Q: What is the target, and where does the binder sit on it?

A: It is a C40 family peptidase from Micromonosporaceae, possibly just one domain. The binder, a nanobody, covers a site made of an N-terminal helix, strands and neighbouring loops. All structures and binding effects here are computed, not measured.

Q: The target sequence is: MVSFALAQVGKRYVYATSGPNTYDCSGLVAAAYAKVGIKLPHQSEQIAAKGRRVPSGQWMPGDVIHTSGHVAIYIGGGKMVEAANPSSGVRVAPVRGGTAYRFL

The starting nanobody is: QVQLVESGGGSVQPGESLRLSCQASGRGLDDYAFAWYRQAPGKQRELVARIFFLNYKDYGDSAWGRFTISRDNTRNTVYLQMTSLNVEDTAVYYCNGINVMPESLSDRKDYWGRGTQVTVSS

Structure prediction before any mutation:
Amino acid sequence: MVSFALAQVGKRYVYATSGPNTYDCSGLVAAAYAKVGIKLPHQSEQIAAKGRRVPSGQWMPGDVIHTSGHVAIYIGGGKMVEAANPSSGVRVAPVRGGTAYRFL
Amino acid sequence: QVQLVESGGGSVQPGESLRLSCQASGRGLDDYAFAWYRQAPGKQRELVARIFFLNYKDYGDSAWGRFTISRDNTRNTVYLQMTSLNVEDTAVYYCNGINVMPESLSDRKDYWGRGTQVTVSS
């Protein structure tokens, strides 16, 4: 699932899309989890509401990082893959804070 | 600016193995994904393998199960270990580097090596 999300790096951000050509933040997360048979809602707050919270010292690759209005996939090493915004698209970025949720 | 230099190409017989190397130099290499592409005569350039931060890997259909990409961050070198080579693997193999952490898509730059020839013939 993480490798799928990383393969989307460089694609554009378009609101309300979940692939294969464009993504928004929750669309990327939902598409990645669909690859492993887990259906997530296409909305960042609803994804967080379905997840089991993970303390910051226990984050693992695949955990969903939630900040207000945004979700991304933690990949380890203090980094995440995200569909960030229309200017940046899908990219790797340092984790900027937030709360992690586990679905795996 | 990133520069990429491939080596390790050559002529081999079907069933043999070969390891390609790509030496990367430049600034901010930790922000880059590196890949091997290949182009056979009359064919389009195709992805063979790609490696990201923390050894996440993505393989093209032609490489699956036979080729392994790896990265040595202390030497800034990317390897492609090729096994069970066949005539259809004959191509120029290119190293590619692309920044995966840009603040803007328009600032995204990718870099290519000159390529190294791999020839598989009996």

Numbering each chain sequentially, without an antibody scheme, what touches what?

A: The binder's CDR2 loop lies against target Val2, Leu6, Ile75, Gly76 and Lys79. Its CDR3 meets the target around Val9 to Arg12 and Ser87 to Pro94. Each trial mutates the best binder so far, called the reference.

Q: Would p.Leu54Glu strengthen the binder's grip?

A: No, predicted binding stays roughly where it was. Leu54 in CDR2 rests on target Gly76, while glutamate finds no lasting partner. That contact seems dispensable, and the reference stands.

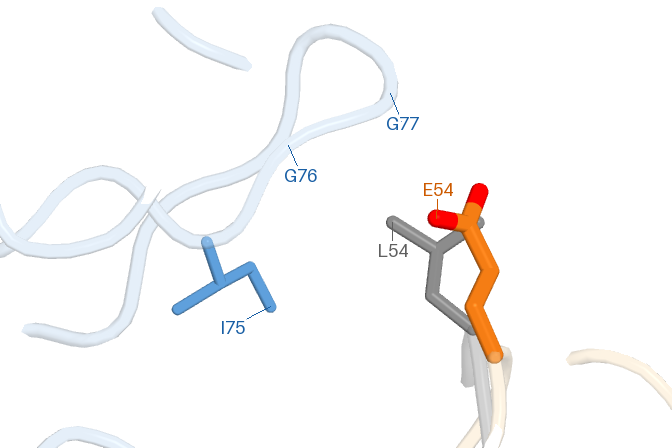
Binder mutation p.Leu54Glu, old side chain gray and new orange, with target Ile75, Gly76 and Gly77 in blue. In every panel, a dashed line is a polar contact in that particular model; some don't hold up in repeat predictions, and the text doesn't count them.

Q: With p.Phe52Asp, is binding tightened or loosened?

A: Greatly loosened, by the look of the prediction. Phe52 in CDR2 leans on Leu6 of the target helix, and with aspartate the binder cannot be placed reliably. A charge probably suits this hydrophobic patch poorly.

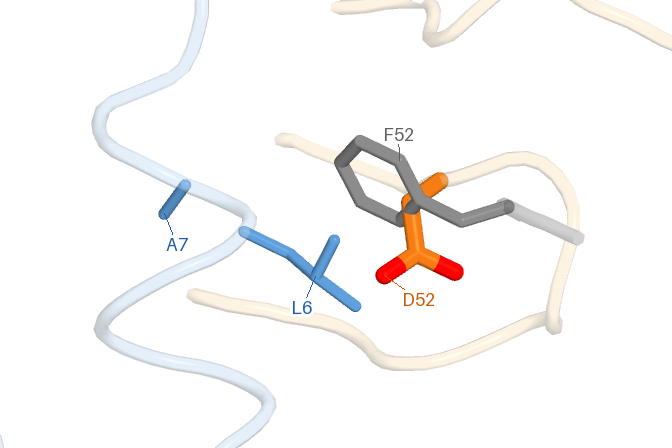
p.Phe52Asp beside target Leu6 and Ala7.

Q: Is the p.Pro102Leu variant worse at binding than the reference?

A: No, it is predicted to be better, and becomes the reference. The backbone of Pro102 in CDR3 hydrogen-bonds to target Arg91, which leucine only grazes. The contacts don't explain the gain, though removing proline's ring may relax the loop.

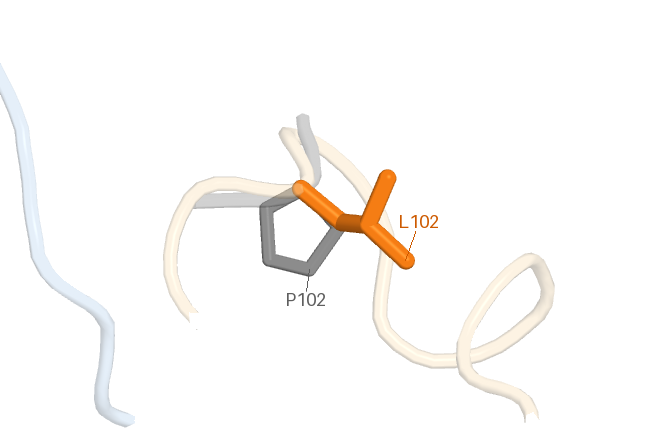
p.Pro102Leu, with no target residue near enough to draw.

Q: Will the target be bound less tightly after p.Arg108Asn?

A: Yes, less tightly in the prediction. Arg108 in CDR3 lies against target Gly10, and the shorter asparagine hardly reaches it, suggesting that length matters.

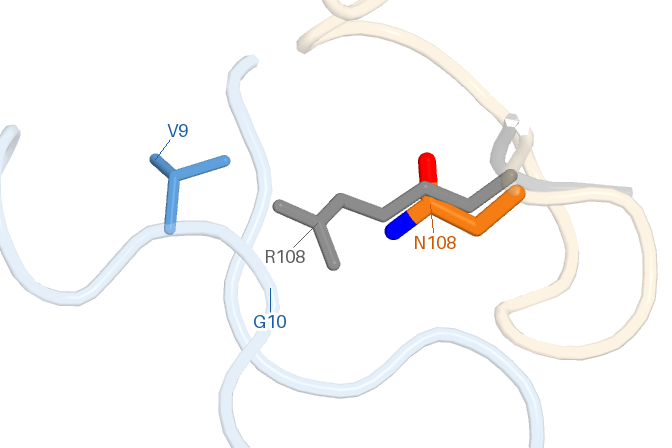
p.Arg108Asn near target Val9 and Gly10.

Q: Would you call the result of p.Val100Tyr a stronger or weaker binder?

A: Weaker, as modelled, so valine stays. Either residue at this CDR3 position touches target Val9 and Val92 and shares a backbone hydrogen bond with Val92, leaving the loss unexplained.

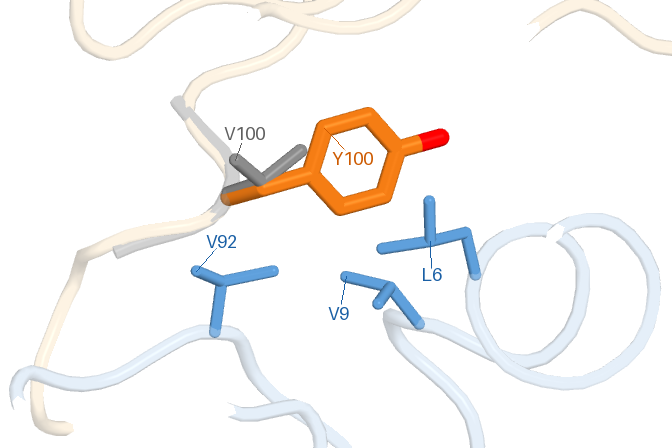
p.Val100Tyr among target Leu6, Val9 and Val92.

Q: Does p.Phe52Val favour or disfavour binding?

A: It is predicted to do neither, and is not kept. Valine still meets target Leu6, although binder Phe53 loses target Lys79 and binder Leu54 loses target Gly76. A smaller hydrophobic group apparently suffices here.

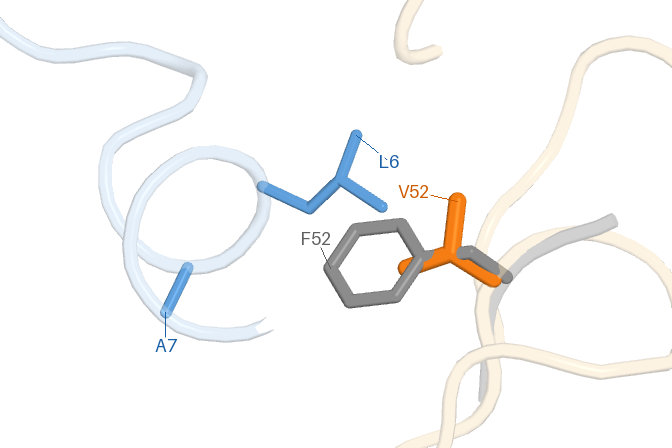
p.Phe52Val next to target Leu6 and Ala7.

Q: Would p.Phe53Leu strengthen the grip?

A: Yes, it strengthens predicted binding and joins the reference. Phe53 in CDR2 touches target Ile75, Lys79 and Val92, whereas leucine keeps only Val92. However, binder Phe52 gains target Ala7, and binder Leu54 gains target Ile75. The smaller side chain may let its neighbours settle closer.

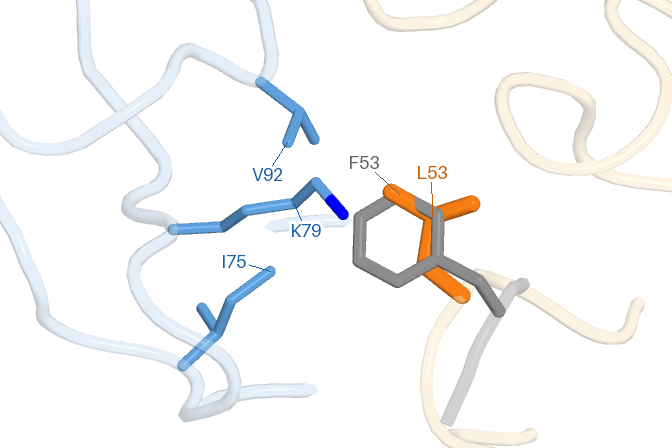
p.Phe53Leu with target Ile75, Lys79 and Val92.

Q: Does p.Met101Val tighten or loosen binding?

A: It loosens it, going by the prediction. Met101 in CDR3 stretches across target Lys79, Val92, Ala93 and Pro94, while valine reaches only Val92. A short, branched side chain seems unable to cover this strand surface.

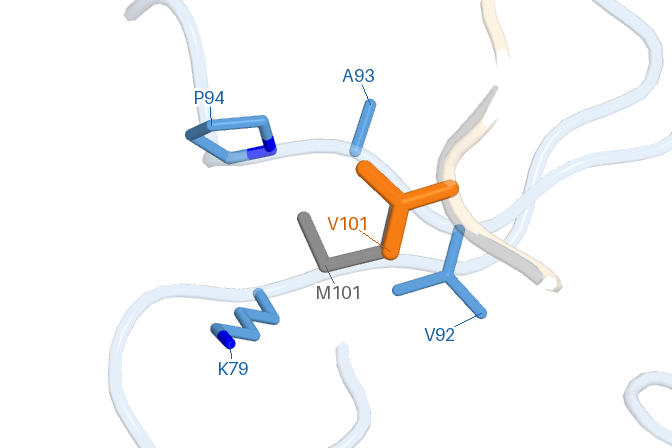
p.Met101Val facing target Lys79, Val92, Ala93 and Pro94.

Q: Is p.Phe52Trp worse at binding than the reference?

A: No, they are computed to be comparable, so phenylalanine stays. Tryptophan keeps target Leu6 and Ala7 and adds Val9. Meanwhile, binder Leu53 loses target Val92, binder Arg108 loses target Gly10, and binder Lys57 loses its backbone hydrogen bond to target Ser3. These changes may cancel out.

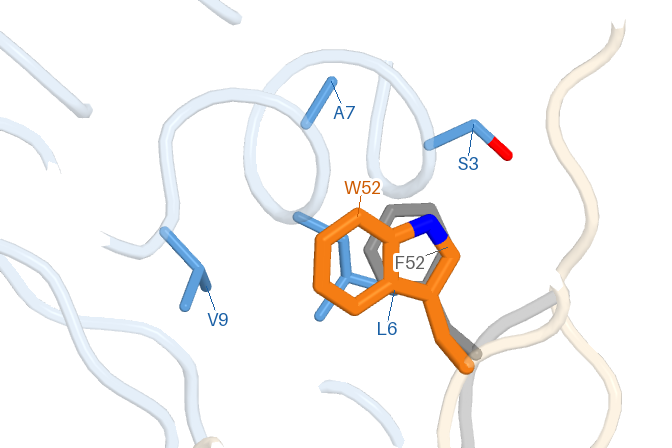
p.Phe52Trp alongside target Ser3, Leu6, Ala7 and Val9.

Q: Will the target be held less tightly after p.Glu103Asn?

A: No, about equally tightly in the model. Asparagine preserves this CDR3 position's backbone hydrogen bond to target Ser88 and adds a hydrogen bond to target Arg91. The extra bond brings no evident benefit, and glutamate stays.

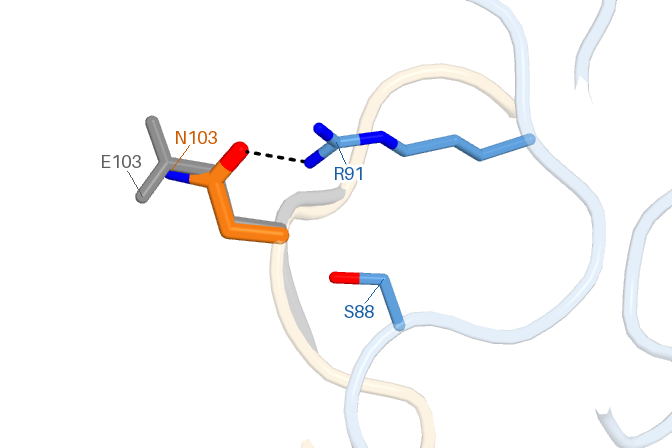
p.Glu103Asn near target Ser88 and Arg91.

Q: Would p.Glu103Ala make a stronger or weaker binder?

A: Neither; predicted binding is comparable, and the reference stands. Even alanine retains the backbone bond to target Ser88, so the side chain probably contributes little.

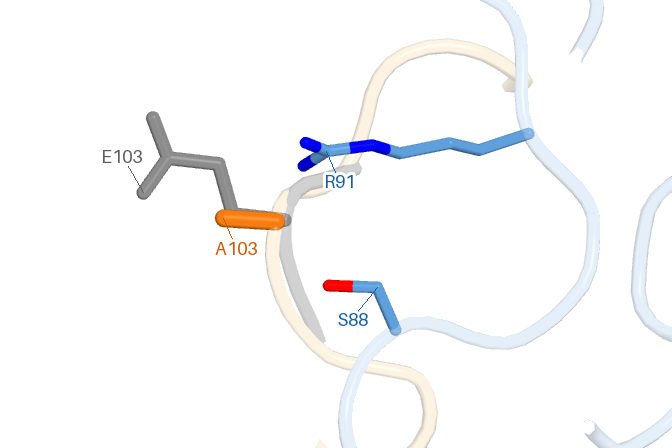
p.Glu103Ala beside target Ser88 and Arg91.

Q: Is binding favoured or disfavoured by p.Leu53Trp?

A: It is strongly disfavoured in the prediction. Tryptophan trades leucine's contact with target Val92 for Ile75, Gly76, Gly77 and Lys79. Binder Phe52 loses target Ala7 and binder Leu54 loses target Ile75, the very contacts that came with leucine. The large ring may prop CDR2 away, despite touching more of the target itself.

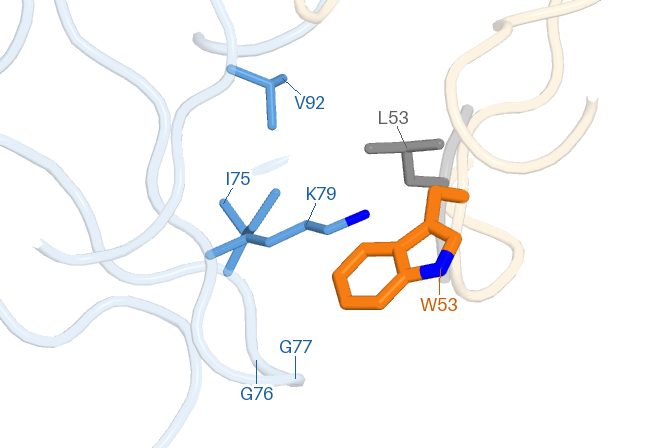
p.Leu53Trp with target Ile75, Gly76, Gly77, Lys79 and Val92.

Q: Would p.Phe52Arg strengthen the hold on the target?

A: No, it sharply weakens the predicted grip. Phenylalanine sits against target Leu6 and Ala7, but arginine yields no trustworthy arrangement of the complex. Together with aspartate, this suggests that the patch rejects either charge.

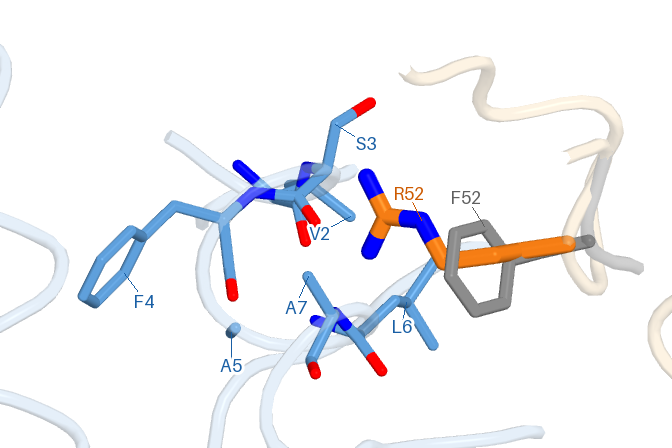
p.Phe52Arg laid onto the earlier design's pose, with target Val2 through Ala7.

Q: With p.Leu105Trp, is binding tighter or looser?

A: Looser, as computed. Leu105 in CDR3 nestles between two target loops, touching Gly10 and Arg12 on one and Ser88 and Gly89 on the other. Tryptophan keeps the backbone hydrogen bond with target Ser87 but loses Ser88 and Gly89, perhaps being too bulky to fit both sides.

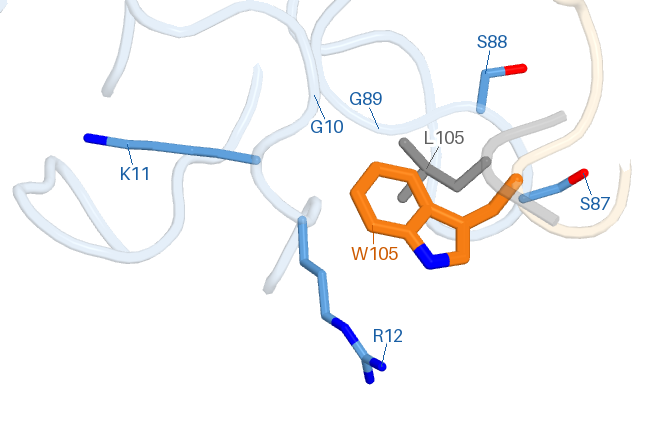
p.Leu105Trp with target Gly10 to Arg12 and Ser87 to Gly89.

Q: Is p.Val100Tyr, made on the current reference, worse at binding?

A: No, it is predicted to be better, and is carried forward. Tyrosine again keeps valine's contacts with target Val9 and Val92, backbone bond included, while binder Leu53 leaves Val92. These contacts don't account for the reversal. The only sequence difference from the earlier trial is p.Phe53Leu, so shrinking that side chain may have made room for tyrosine.

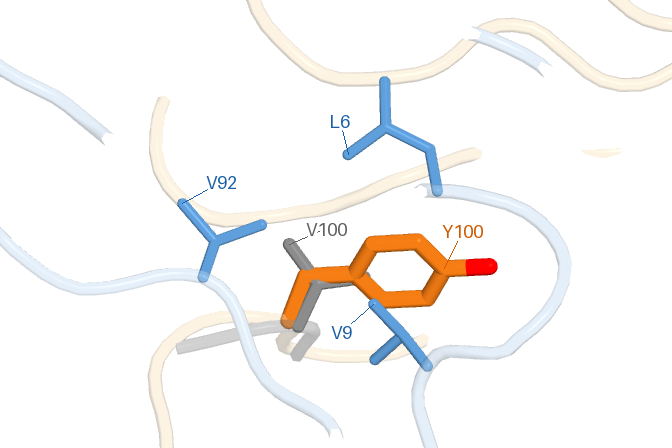
p.Val100Tyr beside target Leu6, Val9 and Val92.

Q: Will binding be less tight after p.Lys57Thr?

A: No, it is expected to be about as tight, and lysine stays. This CDR2 position hydrogen-bonds to target Ser3 through its backbone, which threonine does too.

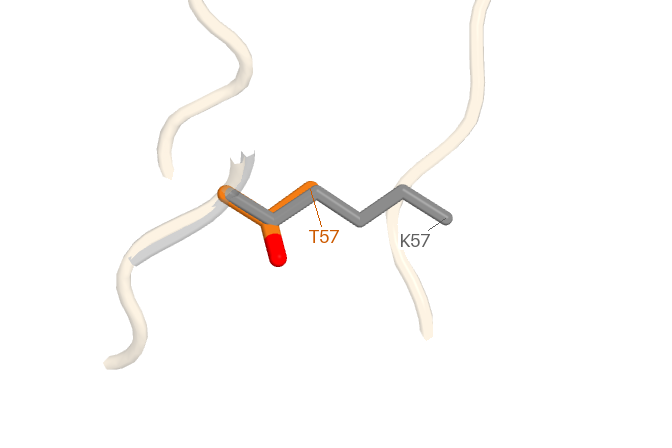
p.Lys57Thr, with no target residue close enough to show.

Q: If p.Arg108Asn is made on this reference, is the binder stronger or weaker?

A: Weaker again, in the prediction. Arginine now hydrogen-bonds to the backbone of target Val9 and rests on Gly10; asparagine loses the bond and merely brushes Gly10. Binder Tyr100 gains packing against target Leu6 and a hydrogen bond to its backbone, apparently too little to compensate.

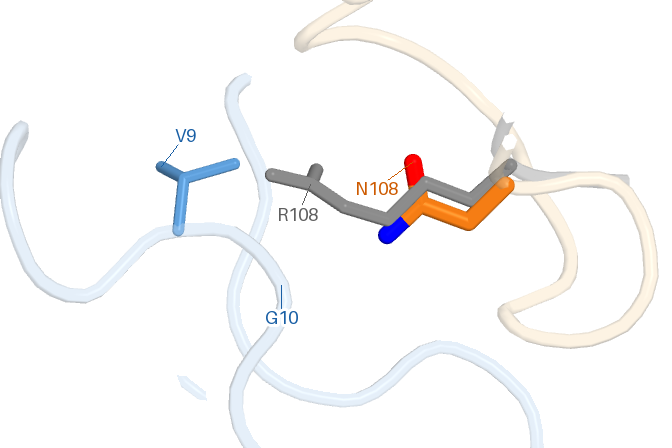
p.Arg108Asn next to target Val9 and Gly10.

Q: Which design is best overall?

A: The one carrying p.Phe53Leu/p.Val100Tyr/p.Pro102Leu, predicted to bind far better than the start, with a confidently modelled interface. Its sequence is: QVQLVESGGGSVQPGESLRLSCQASGRGLDDYAFAWYRQAPGKQRELVARIFLLNYKDYGDSAWGRFTISRDNTRNTVYLQMTSLNVEDTAVYYCNGINYMLESLSDRKDYWGRGTQVTVSS

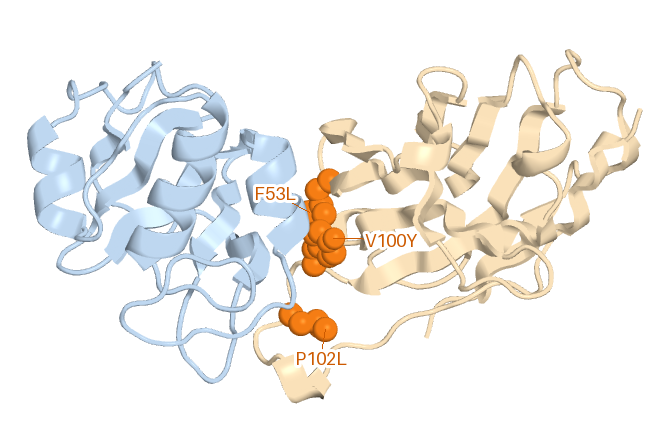
The whole final complex, target pale blue and binder pale orange, with side chains that differ from the start as orange spheres.

Q: What does this target want from a binder?

A: The predictions favour hydrophobic side chains of well-matched size. In CDR2, that means a nonpolar residue at 52 against target Leu6, whether valine, phenylalanine or tryptophan, and leucine over an aromatic ring at 53. Binder Tyr56 also covers target Val2, Leu6 and Ile75, though no trial tests it.

In CDR3, they favour a long methionine at 101 across the target strands, leucine at 105 between the target loops, and arginine at 108 reaching the backbone of target Val9. Leucine is preferred to proline at 102, and tyrosine to valine at 100 when 53 is leucine. Binder positions 54, 57 and 103 tolerate the substitutions tried, the latter two probably because they bond through backbone.

The predictions argue against charge at 52, tryptophan at 53 or 105, shorter side chains at 101 or 108, and pairing Tyr100 with Phe53.